# Editing a nanobody against an SseB N-terminal domain protein

The starting design was a 119-residue nanobody that could not be placed with confidence on its target, an SseB N-terminal domain-containing protein from Desulfuromonadaceae. All structures and binding outcomes described here were computed, not measured.

Target sequence: MSQLDQALEACLQDPTKQEDYYRLILNSDFYIPLQEDDSETPMKERDEVLPLIVQNEEKPYLLLFDSEERLNEWAKQPTHFAILTGLAAADLSPPALHWAVNLGGKFVKEFVPDEIAHLKELATEEEPSD

Starting nanobody: EVQLQESGGGLVQAGGSLRLSCAASGRTSSTYDMGWFRQAPGKEREFVAEINWQLGRTYYADSVKGRFTISRDNAKNTVYLQMNSLKPEDTAVYYCAAIPFLGSPYDYWGQGTQVTVSS

Predicted complex (target, then binder):
Amino acid sequence: MSQLDQALEACLQDPTKQEDYYRLILNSDFYIPLQEDDSETPMKERDEVLPLIVQNEEKPYLLLFDSEERLNEWAKQPTHFAILTGLAAADLSPPALHWAVNLGGKFVKEFVPDEIAHLKELATEEEPSD
Amino acid sequence: EVQLQESGGGLVQAGGSLRLSCAASGRTSSTYDMGWFRQAPGKEREFVAEINWQLGRTYYADSVKGRFTISRDNAKNTVYLQMNSLKPEDTAVYYCAAIPFLGSPYDYWGQGTQVTVSS
């Protein structure tokens, strides 16, 4: 069990630990699969890389994995990824985006847009003078 | 809840072909990965093939690579296993499985379909 799995389990058993879980999410590194491109332009010649966005029931999801191993287990093959903190992922998330953290595992967690907005608010409240 | 129904099993001579189908019903809009497993008598269930719908990637056990092809018809919520160049060691009960989006791995299994390959 990862640190995130333990925190999620604790939060499910005791709702007063939810804010601790959110802080851990903000400060954790995530492996985020990238959109693969079959164009003739190699990725090293591009200024940007785009995250993979998947659709489920017409909702867009960003996929976040707390390890490369978990990402590759879901993807079934090694795949390209970026590493972002939860804070960085939240900052780049448009208002309608959902997250699926550790998809395909026992401790998968969905973040709905309101939860992601709350993560952004929580981060600004804790960094008043940086 | 997802319900899975396999079909297409039977008796075939070595070197022959069969196509298995697995129809999914219920909350199928949240099912993203589907695969095939098999179990020969007295052996543990083993992985055969899987398709990751989101990435369009397929994955095969080494023992079937090049002979079996998994595919999916999203409109019919059906996954197929085309089995070519069949061998007696392919004899088993074949199960399909589904891994729902946001669900636990391998939560849903079909009842199985028998494939028997005679020499």

Residues are numbered sequentially along each chain, not by an antibody scheme. Each round edited the binder and was compared with the reference, the best design up to that point.

## Round 1: N52A/R57S

N52A/R57S, in CDR2, was inferior by the score. Both edits shortened polar side chains, and one removed a positive charge. Neither design had a reliable pose, so no contact could be blamed.

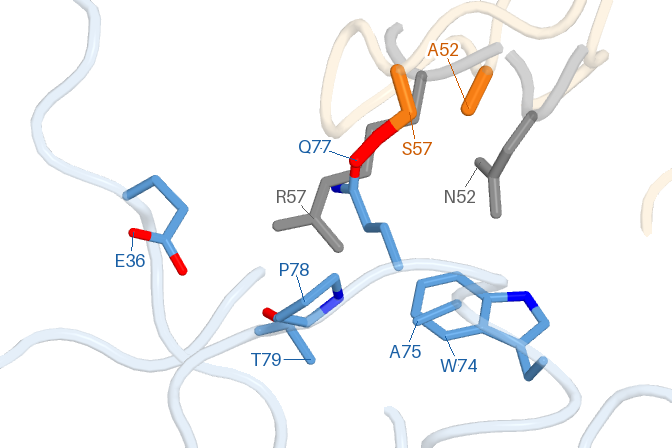
N52A/R57S near target Glu36, Trp74, Ala75 and Gln77 to Thr79, with old side chains gray, new ones orange and target residues blue. Each close-up shows one of several predicted models, with close polar atoms joined by dashes; the discussion ignores those that don't recur across predictions.

## Round 2: Y32L

Y32L left computed binding about level. Exchanging this CDR1 aromatic ring for a smaller aliphatic group did not settle the binder's position, and the edit was dropped.

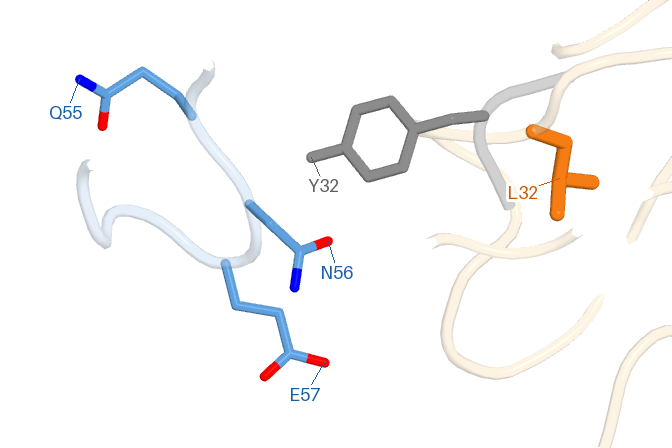
Y32L with target Gln55, Asn56 and Glu57.

## Round 3: T58L/F101Y

The predicted effect of T58L/F101Y was negative. The pair made CDR2 more hydrophobic and added a hydroxyl to a CDR3 ring, but their contributions could not be separated, and the pose remained uncertain.

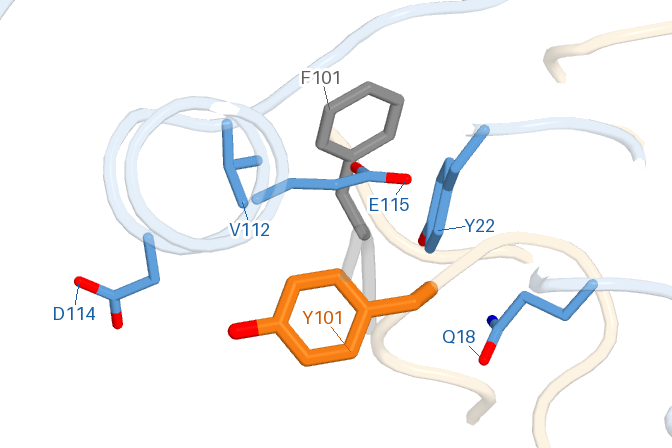
F101Y near target Gln18, Tyr22, Val112, Asp114 and Glu115, with the old binder laid onto the new pose.

## Round 4: S104T

S104T made no appreciable difference to the score. The extra methyl group in CDR3 left the placement unresolved, and serine was retained.

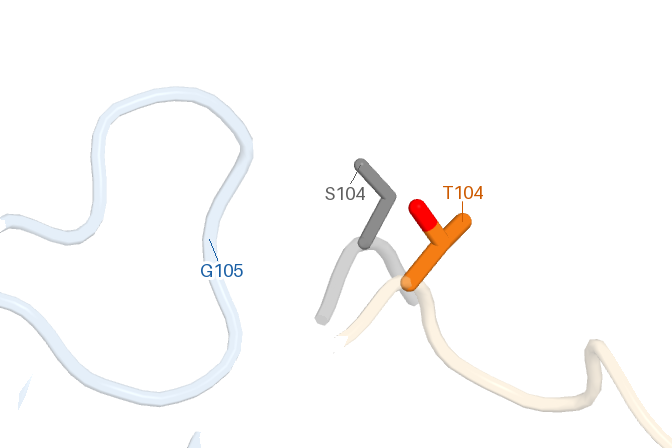
S104T beside target Gly105.

## Round 5: R57L/G103V

R57L/G103V was predicted to destabilize the complex. It removed a CDR2 charge and replaced a flexible CDR3 glycine with a branched residue. Without a dependable pose, the cause stayed unknown.

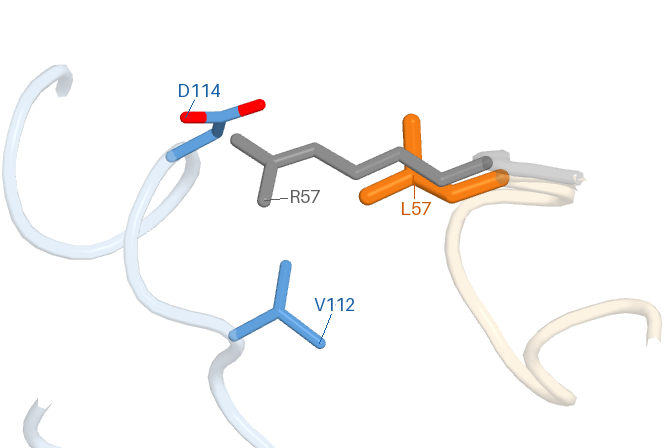
R57L near target Val112 and Asp114, with the old binder laid onto the new pose.

## Round 6: F101W

With F101W, computed binding went down. This lone edit suggested that a larger ring was unwelcome at this CDR3 position, although there were no trustworthy contacts to show why.

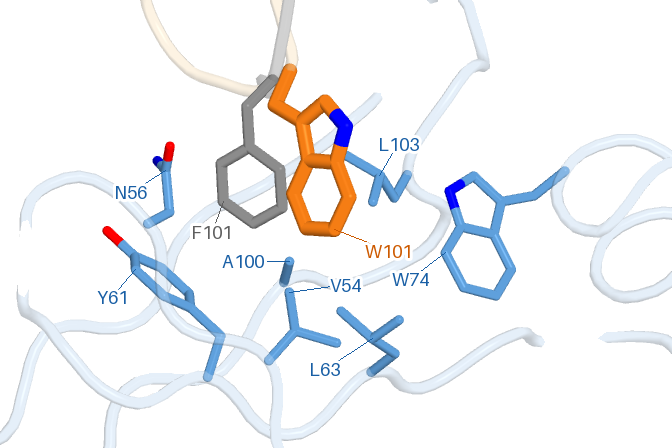
F101W among target Val54, Asn56, Tyr61, Leu63, Trp74, Ala100 and Leu103.

## Round 7: N52R/R57K

N52R/R57K proved inferior by the score. It added a positive charge to CDR2 while conserving the one already there, and produced no credible docking position to explain the decline.

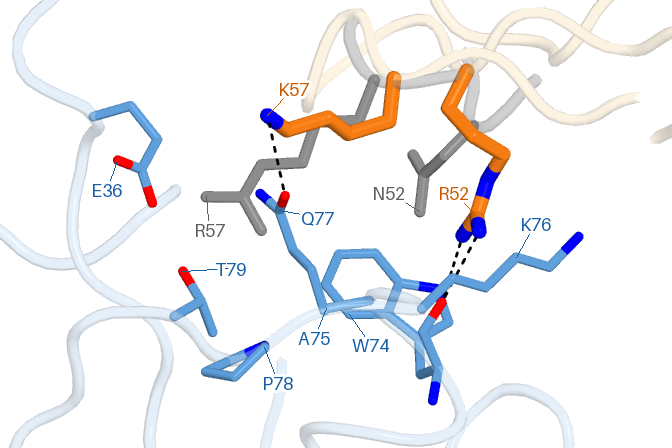
N52R/R57K with target Glu36 and Trp74 to Thr79.

## Round 8: S29K

The predicted effect of S29K was roughly neutral. A long, positively charged side chain in CDR1 did not anchor the binder, and it was not kept.

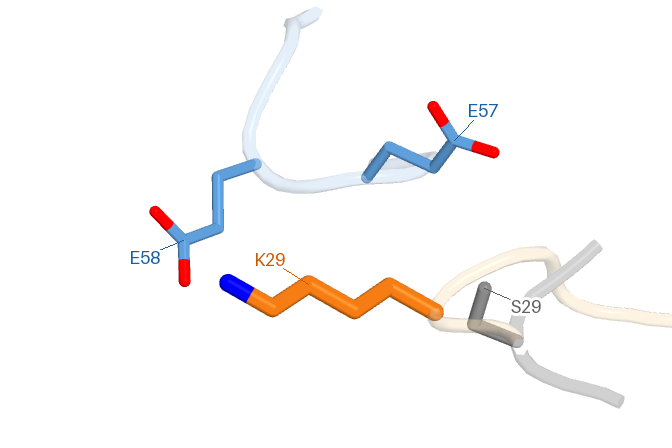
S29K near target Glu57 and Glu58.

## Round 9: S30L/Q54M

Computed binding fell with S30L/Q54M. Polar residues in CDR1 and CDR2 became hydrophobic, and the binder still had no settled orientation. The starting design remained the reference.

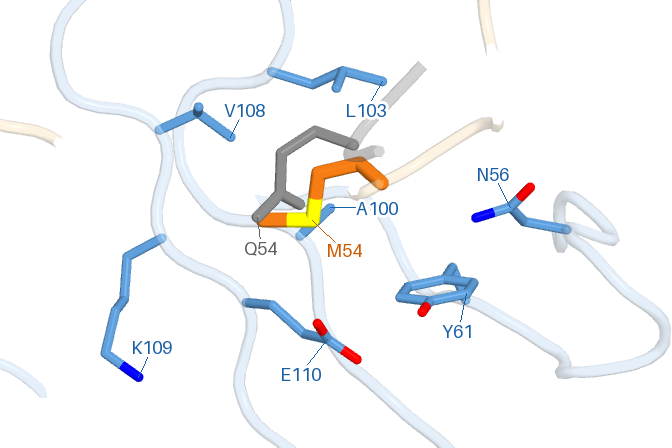
Q54M near target Asn56, Tyr61, Ala100, Leu103 and Val108 to Glu110, with the old binder laid onto the new pose.

## Round 10: W53L

W53L was predicted to stabilize the complex, and became the reference. The binder now adopted a confident pose, yet Leu53 in CDR2 made no persistent contact with the target. The benefit was therefore probably indirect: the bulky tryptophan may have obstructed the approach or favored another loop shape.

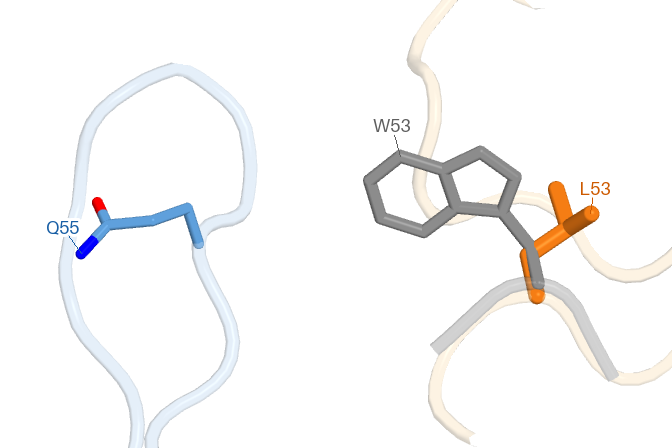
W53L near target Gln55.

## Round 11: S29E/R57E

S29E/R57E had a strongly negative predicted effect, and the pose became unreliable. In the reference, binder Ser29 had grazed target Asn56 and Glu57. Binder Arg57 had formed a salt bridge with target Glu36, hydrogen-bonded to Thr79 and the Gln77 backbone, and packed against Gln77. Both new glutamates thus occupied positions that had faced acidic residues. Charge repulsion was a plausible cause, though neither edit was tested alone.

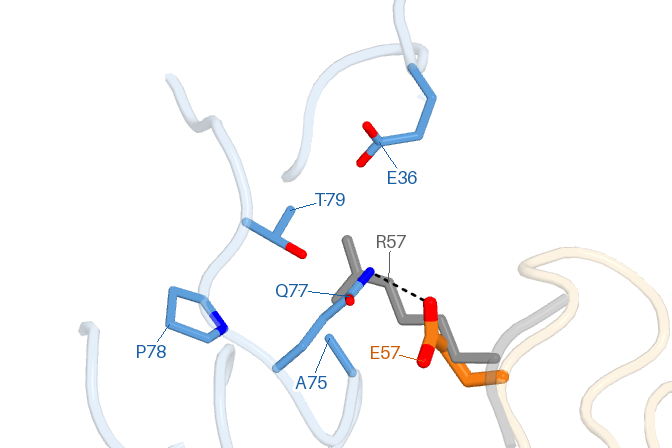
R57E with target Glu36, Ala75 and Gln77 to Thr79.

## Round 12: R57S

R57S alone was superior by the score and was carried forward. Serine gave up the arginine's links to target Glu36 and Thr79, instead hydrogen-bonding to the Ala75 backbone and resting against Lys76 and Gln77. Salt bridges appeared elsewhere, joining binder Arg27 to target Glu57 and binder Asp33 to target Lys76.

The short side chain may have let the binder seat more closely, outweighing the lost bridge. This also cast suspicion on N52A in round 1, although that design still carried Trp53.

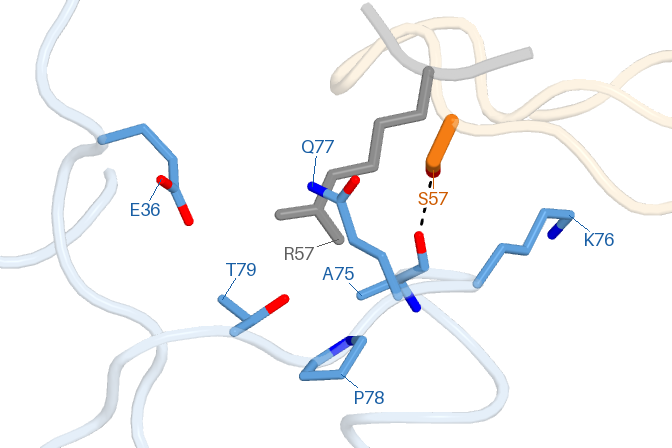
R57S with target Glu36 and Ala75 to Thr79.

## Round 13: F101Y

F101Y sent computed binding sharply down. Binder Phe101 had packed against target Val54, Asn56 and Tyr61, all on strands, and Leu103 in a loop. With tyrosine, no pose could be trusted. The largely hydrophobic site probably lacked either room or a hydrogen-bonding partner for the hydroxyl.

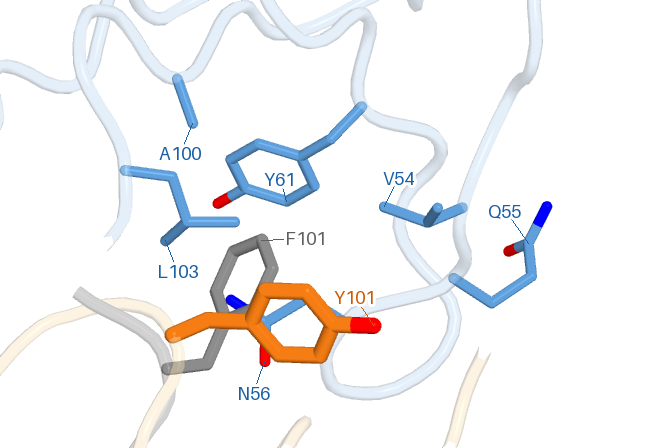
F101Y among target Val54 to Asn56, Tyr61, Ala100 and Leu103.

## Round 14: S57Y

S57Y was predicted to destabilize the complex severely. Binder Ser57 had lain against target Ala75, Lys76 and Gln77, where a helix gives way to a loop, and the tyrosine variant lost its defined placement. A rigid ring probably could not fit where serine, or even a flexible arginine, had been accommodated.

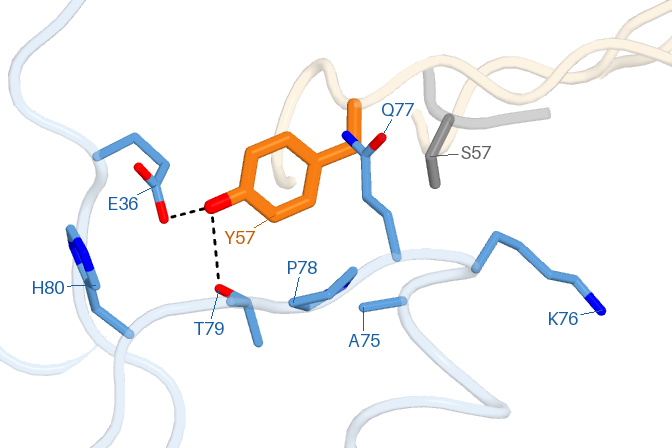
S57Y with target Glu36 and Ala75 to His80.

## Round 15: S104T

Tried on the current reference, S104T again left computed binding essentially unchanged. Neither serine nor threonine held a steady contact with the target, which was consistent with the indifference. Serine stayed.

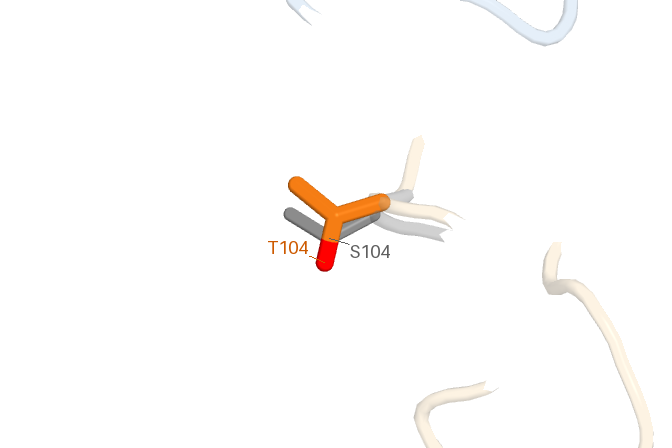
S104T, with no target residue close enough to be drawn.

## Round 16: S29N/P105E

S29N/P105E was far superior by the score and became the reference. Binder Asn29 extended the serine's light contact with target Asn56 and Glu57 to Gln55 and Glu58. In CDR3, Pro105 had brushed target Gly104, whereas Glu105 had no lasting partner. Nearby, binder Ser104 began packing against target Gly105, and binder Leu102 lost contact with target Tyr61.

These modest shifts did not account for so large a gain. Removing proline may have let CDR3 relax, but neither edit could be credited individually.

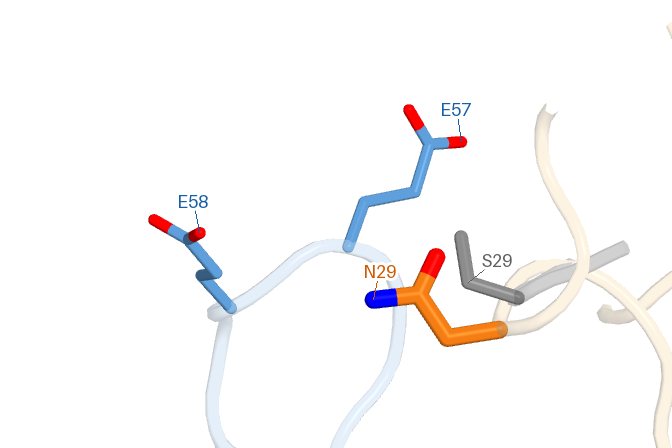
S29N near target Glu57 and Glu58.

## Round 17: T31I/Y32L

Computed binding went up with T31I/Y32L, and both edits were kept. Binder residue 31 made no stable target contact before or after. Tyr32 had packed against target Trp74, Leu103 and Gly104, while Leu32 retained only Leu103. Binder Ser30 gained a hydrogen bond to target Asn56, and binder Gln54 stopped packing against target Trp74.

A slight repositioning of CDR1 may have compensated for the lost packing. Y32L alone had been neutral, but in a design without a settled pose, so the responsible edit remained uncertain.

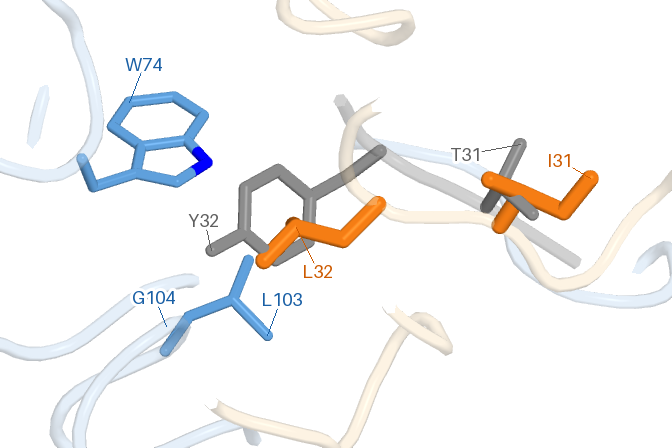
T31I/Y32L with target Trp74, Leu103 and Gly104.

## Round 18: F101L

The predicted effect of F101L was strongly negative. Binder Phe101 had still rested on target Val54, Asn56, Tyr61 and Leu103, and with leucine the pose was no longer dependable. Hydrophobicity alone seemed insufficient. Together with the tyrosine and tryptophan results, this suggested a site matched to the size and flat shape of a phenyl ring.

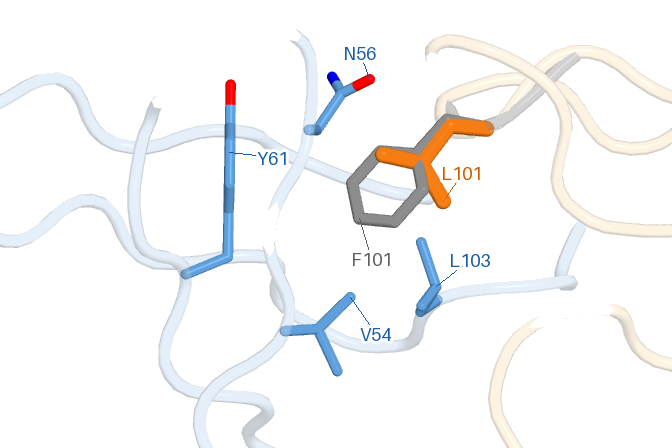
F101L among target Val54, Asn56, Tyr61 and Leu103.

## The final design

The best design overall came from round 17 and carried S29N/T31I/Y32L/W53L/R57S/P105E. It was far superior to the start by the score, and its predicted interface was confident.

Final nanobody: EVQLQESGGGLVQAGGSLRLSCAASGRTNSILDMGWFRQAPGKEREFVAEINLQLGSTYYADSVKGRFTISRDNAKNTVYLQMNSLKPEDTAVYYCAAIPFLGSEYDYWGQGTQVTVSS

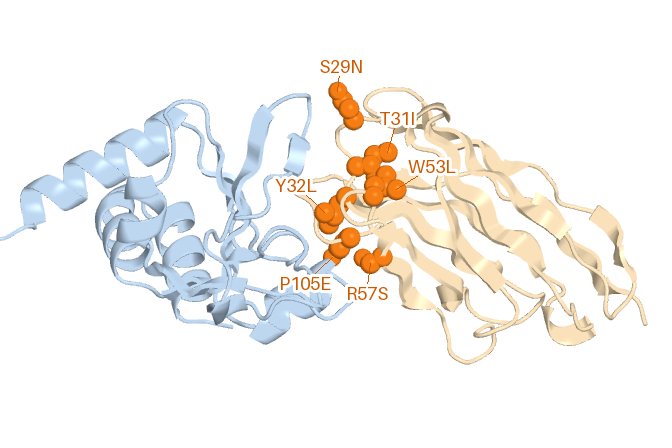
The whole final complex, with the target pale blue, the binder pale orange and side chains that differ from the start as orange spheres.

## What the target wants from a binder

The predictions favored phenylalanine at binder position 101, against target Val54, Asn56, Tyr61 and Leu103. Around it, binder Leu32 packed on target Leu103, Gln54 on Val54, Leu102 on Glu110 and Ser104 on Gly105.

Polar contacts centered on target Glu57 and Lys76, each met by complementary charge. Target Glu57 formed a salt bridge with binder Arg27 and a backbone-to-backbone hydrogen bond with Asn29, while binder Ser30 hydrogen-bonded to both it and target Asn56. Target Lys76 paired with binder Asp33 and Glu50. Beside it, small polar residues suited the exposed backbone: binder Asn52 bonded to target Trp74 and binder Ser57 to target Ala75, with binder Leu55 covering both helical residues. Many of these contacts were never tested by a single edit.

Away from direct contact, the predictions favored leucine over tryptophan at binder position 53, and supported Ile31 and Glu105 only as members of pairs. They argued against tyrosine, tryptophan or leucine at 101, against tyrosine at 57, and against placing glutamates together at 29 and 57, opposite the target's acidic residues.